Redesigning a minibinder against a thioredoxin domain-containing protein

The starting design is a helical minibinder of 81 residues that lays its first and third helices against a thioredoxin domain-containing protein from Bacillaceae. All structures and binding outcomes here are computed rather than measured.

Target sequence: MKEISQDEIFLILNKNHTGLIYLYTPLCGTCQTASKILSVLEELLHVPIAQANLNYAPDLAINLSIESVPCLLIVIDGQIIEKLYAFHSVPYLYEKLNQWFDTKKVR

Starting binder sequence: NSEEEFDEARYGVLEMAELLLERYEVSERKSREMMRRIYRKAYRRFRRVIEEGLEDRLYDTALDILLEFIEDIKEDIRANN

Co-folded model of the target and the binder:
């Protein structure tokens, strides 16, 4: 997964881009497994997932009302349509994302 | 029970492995070869996890197996263009 900054995330929203953004912190115990789930999912969907360390994005948690990590943001045309905090499994997230993405490459 | 967890972990890995092979458009012949390989790998590794009493690590082990399998697919693609 590609590491991005807080500024890059706000650019995605302001420019009406579509994408998947994973938020984590280095000391988050469940984020390691969530990262593995998302790495498998990225390859299965062929949809890039960007990641950001929330410790270096202090404005993000407030402005986007991020309640905890791990968190996956689903962004469609600059709109956060869902914030996912439950990382049960690859099939679980695949089903969730398949609702908004037709398992095709996201531009 | 540990046998149910063992079966669920194995079938989950095999299901995901098939989807990955389809996604990367791996040939039927290569897919059968790679599926046999991951079948044996998953059986041995999950059996070891159960025998060591580490059932809470089954899913993380499944993810590691799948990440290794993804690398095997990418190597196969590079070798065949």
């Amino acid at each position: 997964m590609k590491e991005i900054s807080q500024d890059e995330i706000f650019l995605i929203l302001n420019k009406n881009h579509t994408g998947l953004i994973y938020l984590y912190t280095p000391l988050c115990g469940t984020c390691q497994t969530a990262s593995k789930i998302l790495s498998v999912l990225e390859e299965l969907l062929h949809v890039p997932i960007a990641q950001a360390n929330l410790n270096y994005a202090p404005d993000l948690a407030i402005n986007l009302s991020i309640e905890s990590v791990p968190c996956l943001l689903i962004v469609i045309d600059g709109q956060i349509i869902e914030k996912l905090y439950a990382f049960h499994s690859v099939p679980y997230l695949y089903e969730k994302l398949n609702q908004w993405f037709d398992t095709k490459k996201v531009r | 029970n540990s046998e149910e967890e063992f079966d669920e972990a194995r079938y989950g890995v095999l299901e995901m492995a098939e989807l990955l092979l389809e996604r990367y458009e791996v040939s039927e012949r290569k897919s059968r070869e790679m599926m046999r390989r991951i079948y044996r790998k998953a059986y041995r590794r999950f059996r070891r996890v159960i025998e060591e009493g580490l059932e809470d690590r089954l899913y993380d082990t499944a993810l590691d197996i799948l990440l290794e399998f993804i690398e095997d697919i990418k190597e196969d693609i590079r070798a065949n263009n």

Binder L20, L63, L66, L67 and I70 cover a helical patch formed by target I37, V40 and L44. On either side, binder D60 and D64 pair with target K36, and binder K74 with target E43. Binder R23 and Y24 lie against target H46, in a loop, while binder M16 and Y59 reach the region around target V90 and P91. Mutations always refer to the binder.

(1) The first variant is Y24W+L63F+I70V. In helix 1, Y24 hydrogen-bonds to target E43 and rests on H46; in helix 3, L63 contacts target K36 and I37, and I70 contacts target V40 and E43. If we introduce these mutations, we see much looser predicted binding, with no reliable placement of the binder. The larger rings may crowd the interface while valine leaves a gap, but their effects cannot be separated. The starting design remains the running best.

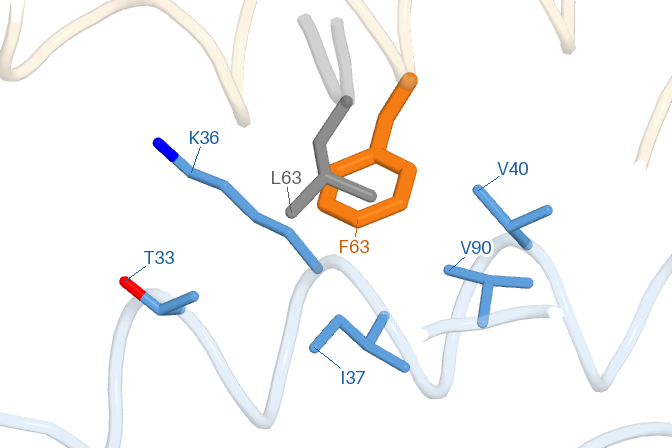
L63F is shown with the old side chain gray, the new one orange, and target T33, K36, I37, V40 and V90 blue. In every panel, a dashed line is a polar contact in that particular model; the text goes by what most predictions agree on, which may be fewer bonds.

(2) R23Y replaces a helix 1 arginine that lies against target L44, H46 and T103 and hydrogen-bonds to the backbones of L44 and T103. Modeling suggests that it greatly loosens binding, and it is discarded. The bound arrangement is uncertain, but a rigid ring probably cannot reproduce arginine's flexible reach to the backbone.

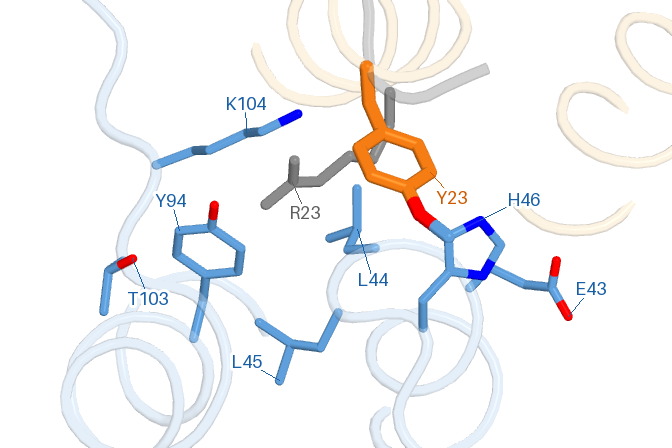
R23Y is shown with target residues including L44, H46 and T103.

(3) R23D+L67E+K74S alters the same arginine along with L67, which covers target K36, S39 and V40, and K74, which pairs with target E43. The change seems to hurt predicted binding badly and is dropped. No dependable complex emerges. Adding acids and removing positive charges plausibly repels target E43, and a glutamate at 67 would be costly to bury.

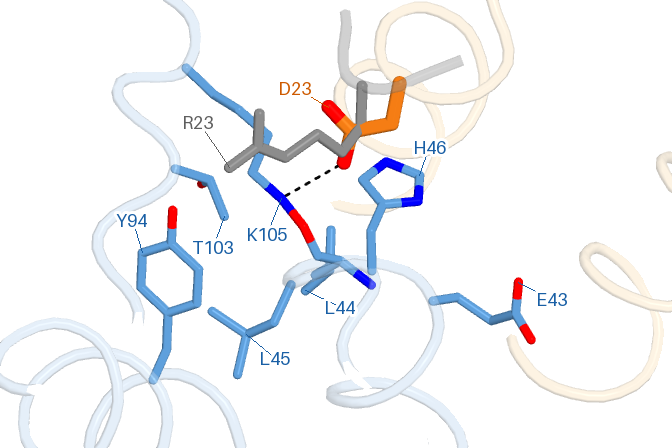
R23D is shown with target residues including E43, L44 and H46.

(4) R23Y+Y24H changes the helix 1 neighbors that hydrogen-bond to the target backbone and to target E43, respectively. The predicted effect on affinity is detrimental, and neither is kept. H24 retains a hydrogen bond to target E43, but Y23 only grazes target E43, L45 and H46. Binder M16 gains contact with target L44 as binder L66 loses target V40. Losing arginine's anchorage is the likely cost, although the penalty is smaller than for R23Y alone.

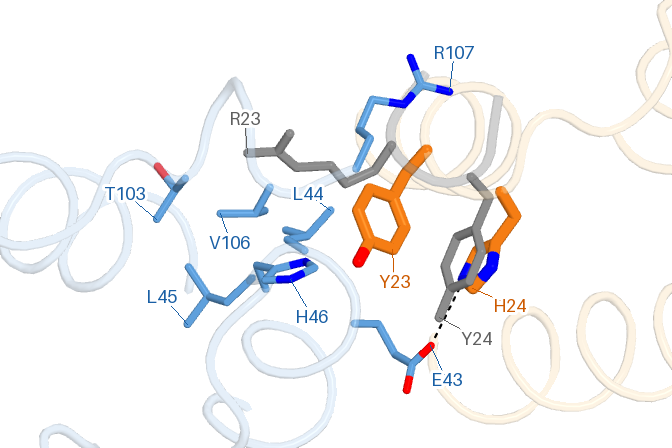
R23Y+Y24H is shown with target residues including E43, L44, L45 and H46.

(5) L66F enlarges a helix 3 leucine that rests on target V40. Upon this mutation, the complex is predicted to form less readily, so leucine stays. The new contacts cannot be assigned with confidence; the space beside the valine may be poorly shaped for an aromatic ring.

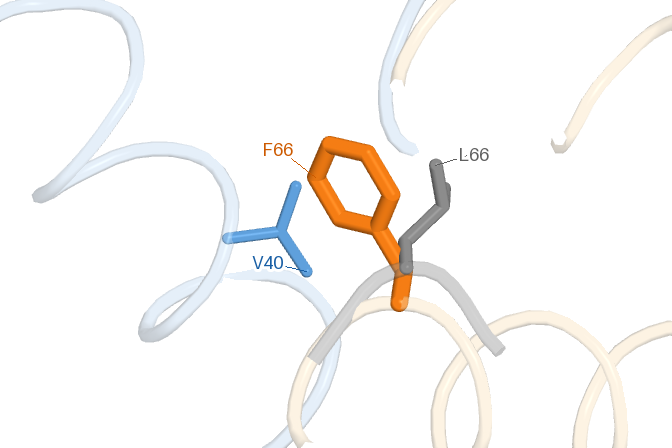
L66F is shown beside target V40.

(6) In D60E+L67D, the original aspartate forms a salt bridge with target K36, and the leucine covers target K36, S39 and V40. If we introduce the pair, we see far looser predicted binding, and it is set aside. The binder finds no well-defined position. Since D60E preserves charge, the likelier cause is a carboxylate facing nonpolar target V40.

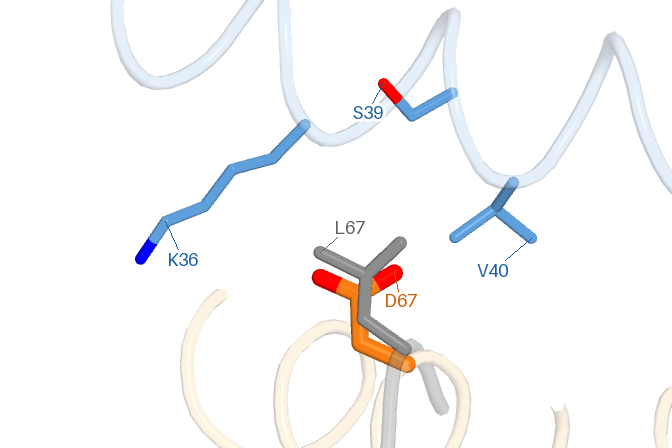
L67D is shown with target K36, S39 and V40.

(7) Y24K replaces the tyrosine that hydrogen-bonds to target E43 and leans on target H46. The modeled complex suggests that it tightens binding, and this variant becomes the running best. K24 gives up the histidine contact but lies along target E43 and forms a salt bridge with it. A positive partner apparently suits this glutamate better than a neutral hydrogen bond does.

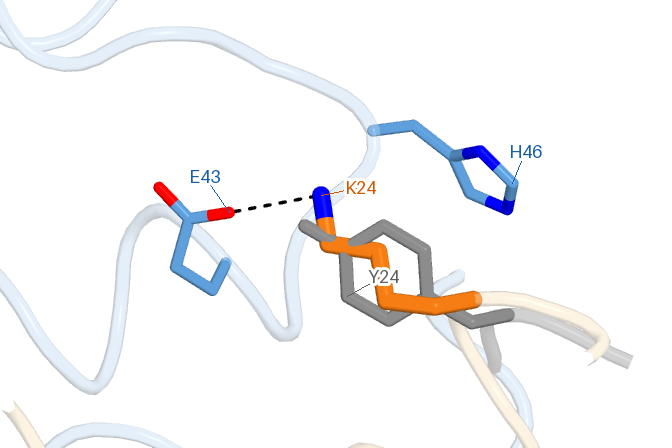
Y24K is shown with target E43 and H46.

(8) L20F+L67Q changes a leucine on each binding helix: L20 contacts target E43 and L44, and L67 contacts target K36, S39 and V40. The change seems to hurt predicted binding severely and is not retained. The model offers no trustworthy contacts, so excess bulk at 20, polarity at 67 or both may be responsible.

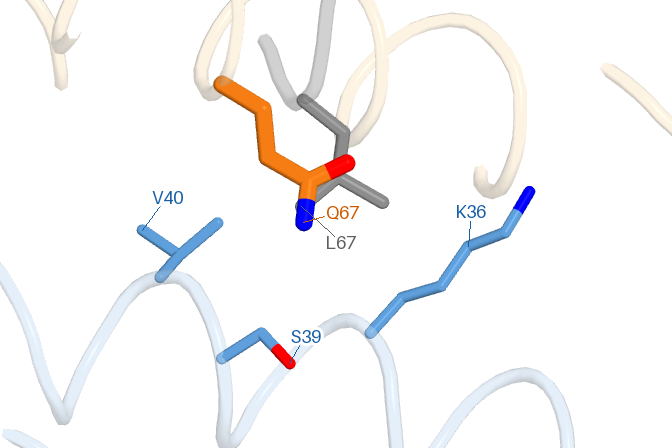
L67Q is shown with target K36, S39 and V40.

(9) Next comes R23Q+L67N+I70V. In the running best, R23 bonds to the backbone of target L44 and rests on target H46, while binder L67 and I70 both cover target V40. The expected effect on affinity is strongly detrimental, and the running best stands. Q23 merely brushes the target, N67 hydrogen-bonds to the backbone of target K36, and V70 retains only target E43. Binder D60 also stops packing against target K36. The new hydrogen bond probably cannot repay the lost anchorage and nonpolar contact.

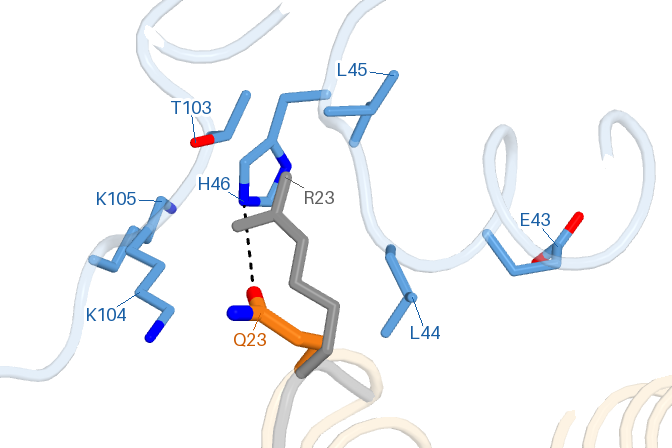
R23Q is shown with target residues including E43, L44, H46, K104 and K105.

(10) L20M exchanges the helix 1 leucine against target E43 and L44 for an unbranched side chain. Upon this mutation, the modeled complex forms less readily, so L20 stays. M20 only skims target V40 and L44, although binder M16 and L19 now settle against that leucine. Shape therefore appears to matter at 20, beyond hydrophobicity alone.

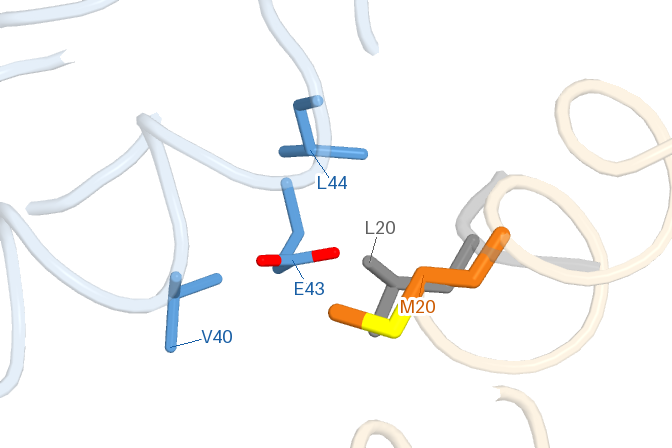
L20M is shown with target V40, E43 and L44.

(11) In K24H+E51R+D60V, the original K24 and D60 form salt bridges with target E43 and K36, respectively; E51, in helix 2, has no lasting target contact. If we introduce all three, predicted binding is looser, and none is kept. H24 hydrogen-bonds to target E43, V60 scarcely reaches target T33 and K36, and R51 stays off the interface. The lost charge pairs are the likely explanation.

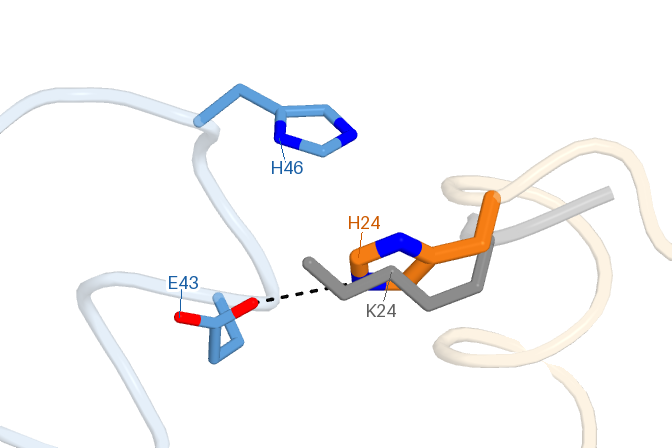
K24H is shown with target E43 and H46.

(12) Y59Q+D72E alters helix 3. Y59 lies against target I37 and S89 and hydrogen-bonds to the backbone of target V90, whereas D72 makes no persistent contact. The modeled complex suggests tighter binding, and both mutations join the running best. Q59 bonds to the backbone of target H88, binder D60 gains a hydrogen bond to target T33, and E72 remains uninvolved. The slimmer glutamine may let the helix seat better, though its contribution is not isolated.

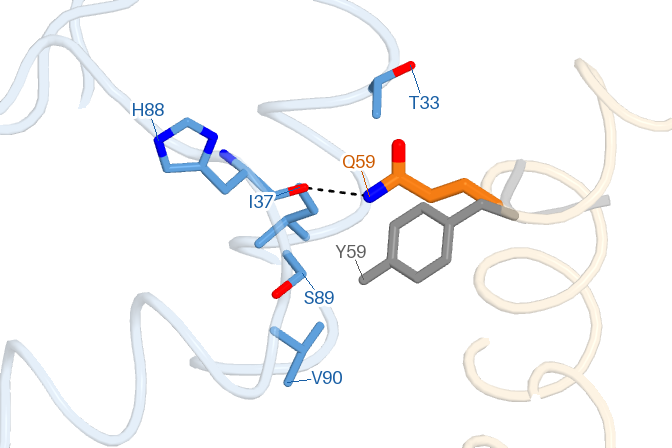
Y59Q is shown with target T33, I37, H88, S89 and V90.

(13) S2P changes a serine at the start of helix 1, away from the target. It seems to do essentially nothing to predicted binding and is not carried forward. Proline also makes no contact, and is probably tolerated because the first turn of a helix does not need its backbone NH groups for helical hydrogen bonds.

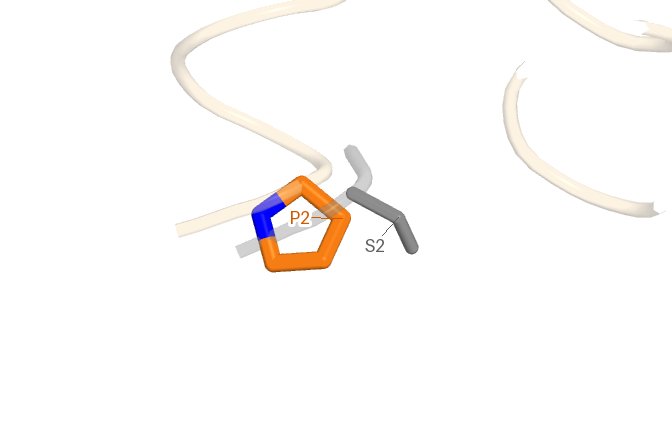
S2P is shown with no target residue close enough to draw.

(14) G12M+E18R+F46L changes two positions in helix 1 and one in helix 2, none in steady contact with the target. The predicted effect on affinity is beneficial, making this the running best. M12 now packs against target P91, while binder R18 and L46 stay outside the interface. Added nonpolar contact with the proline ring is a plausible cause, but the other mutations could act indirectly.

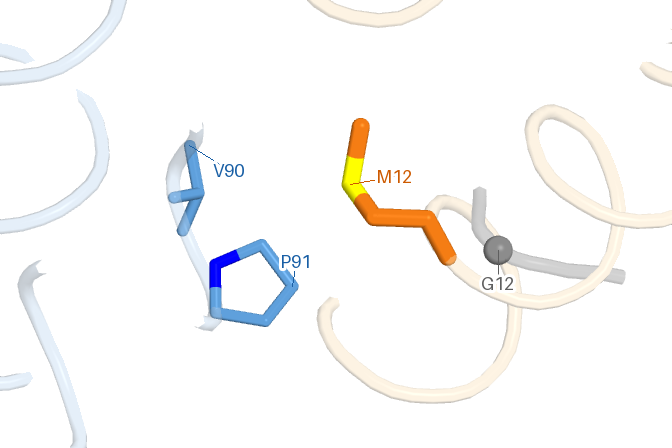
G12M is shown with target V90 and P91.

(15) E33K reverses a charge in helix 2 at a position that does not engage the target. Upon this mutation, the complex is predicted to form about as readily, leaving the running best unchanged. The lysine finds no target partner either, presumably being too distant to matter.

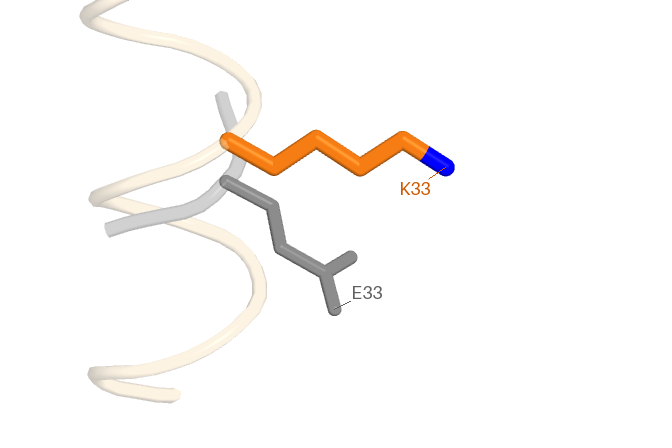
E33K is shown with no target residue within drawing range.

(16) D64E+L67K changes an aspartate paired with target K36 and the leucine over target K36, S39 and V40. If we introduce both, we see much looser predicted binding, and they are dropped. E64 preserves the salt bridge, but K67 hardly meets target V40. Lost packing at 67 is the likely cause, perhaps compounded by repulsion from target K36.

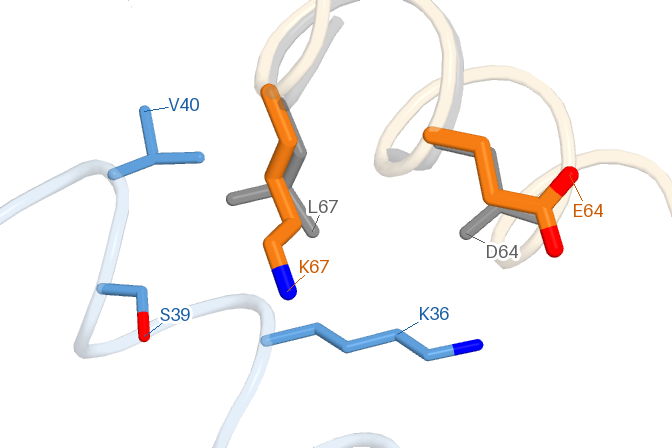
D64E+L67K is shown with target K36, S39 and V40.

(17) E3P+E33K replaces glutamates in helices 1 and 2, both clear of the interface. The modeled complex suggests little change in binding, and the pair is not adopted. Neither new residue engages the target, consistent with these positions being tolerant.

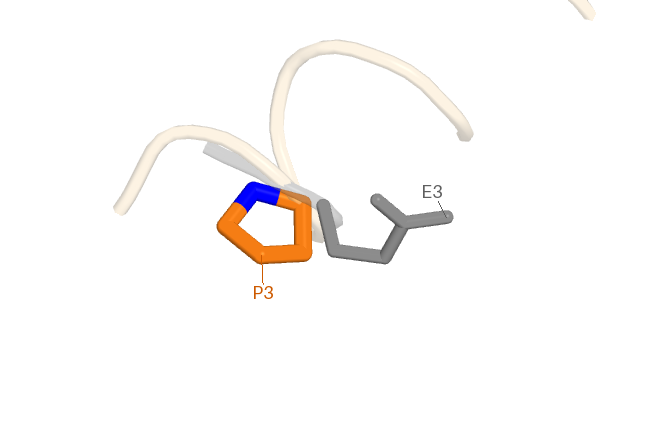
E3P is shown with no target residue near enough to include.

(18) Y11A trims a helix 1 tyrosine that has no stable target contact. The change seems to make little difference to predicted binding, so tyrosine stays. Alanine makes no contact either, suggesting that the ring is dispensable for this interface.

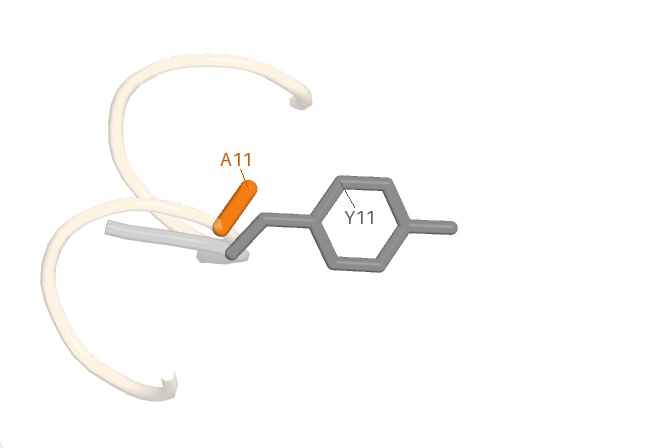
Y11A is shown with no target residue close enough to appear.

(19) In L19N+L66I, the original L19 lightly touches target L44 and Y94, and L66 rests on target V40. The predicted effect on affinity is detrimental, and the variant is discarded. I66 still contacts target V40 and N19 grazes target L44, but binder K24 no longer packs against target E43. Polarity at 19 or β-branching at 66 may shift the helices; the contacts do not settle which.

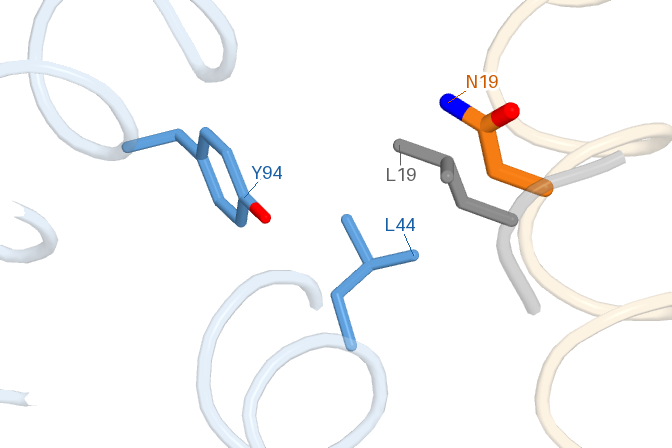
L19N is shown with target L44 and Y94.

The best design overall is variant 14, which carries G12M+E18R+Y24K+F46L+Y59Q+D72E. It is predicted to bind far better than the starting design, and its interface is modeled with confidence.

Final binder sequence: NSEEEFDEARYMVLEMARLLLERKEVSERKSREMMRRIYRKAYRRLRRVIEEGLEDRLQDTALDILLEFIEEIKEDIRANN

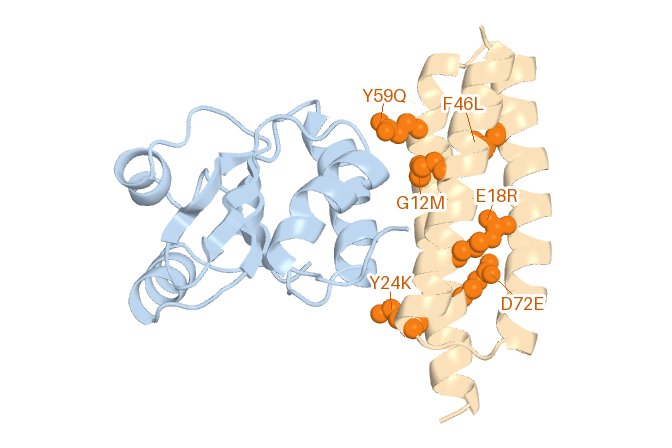
The final complex is shown with the target pale blue, the binder pale orange and the side chains that differ from the start as orange spheres.

Against this target, the predictions favor an aliphatic center: binder L20 on target L44, binder L63 on target I37, and binder L66, L67 and I70 around target V40. Shape appears important, since L20M and L66F each weaken predicted binding alone. Every variant with a polar or charged residue at 67 fares far worse, although each also carries other mutations.

Around this center, the predictions favor complementary charges: acids at binder positions 60 and 64 for target K36, and lysines at 24 and 74 for target E43. Arginine is preferred at 23, beside target L44 and H46. Methionine at 12, reaching target P91, and glutamine at 59 have less direct support, because both arrive with other mutations and the hydrogen bond from Q59 is not among the final contacts. The remote positions 2, 3, 11 and 33 offer no evident gain. The changes to avoid, on these predictions, are replacing R23, removing the salt bridges, and putting aromatic bulk or polar groups into the aliphatic center.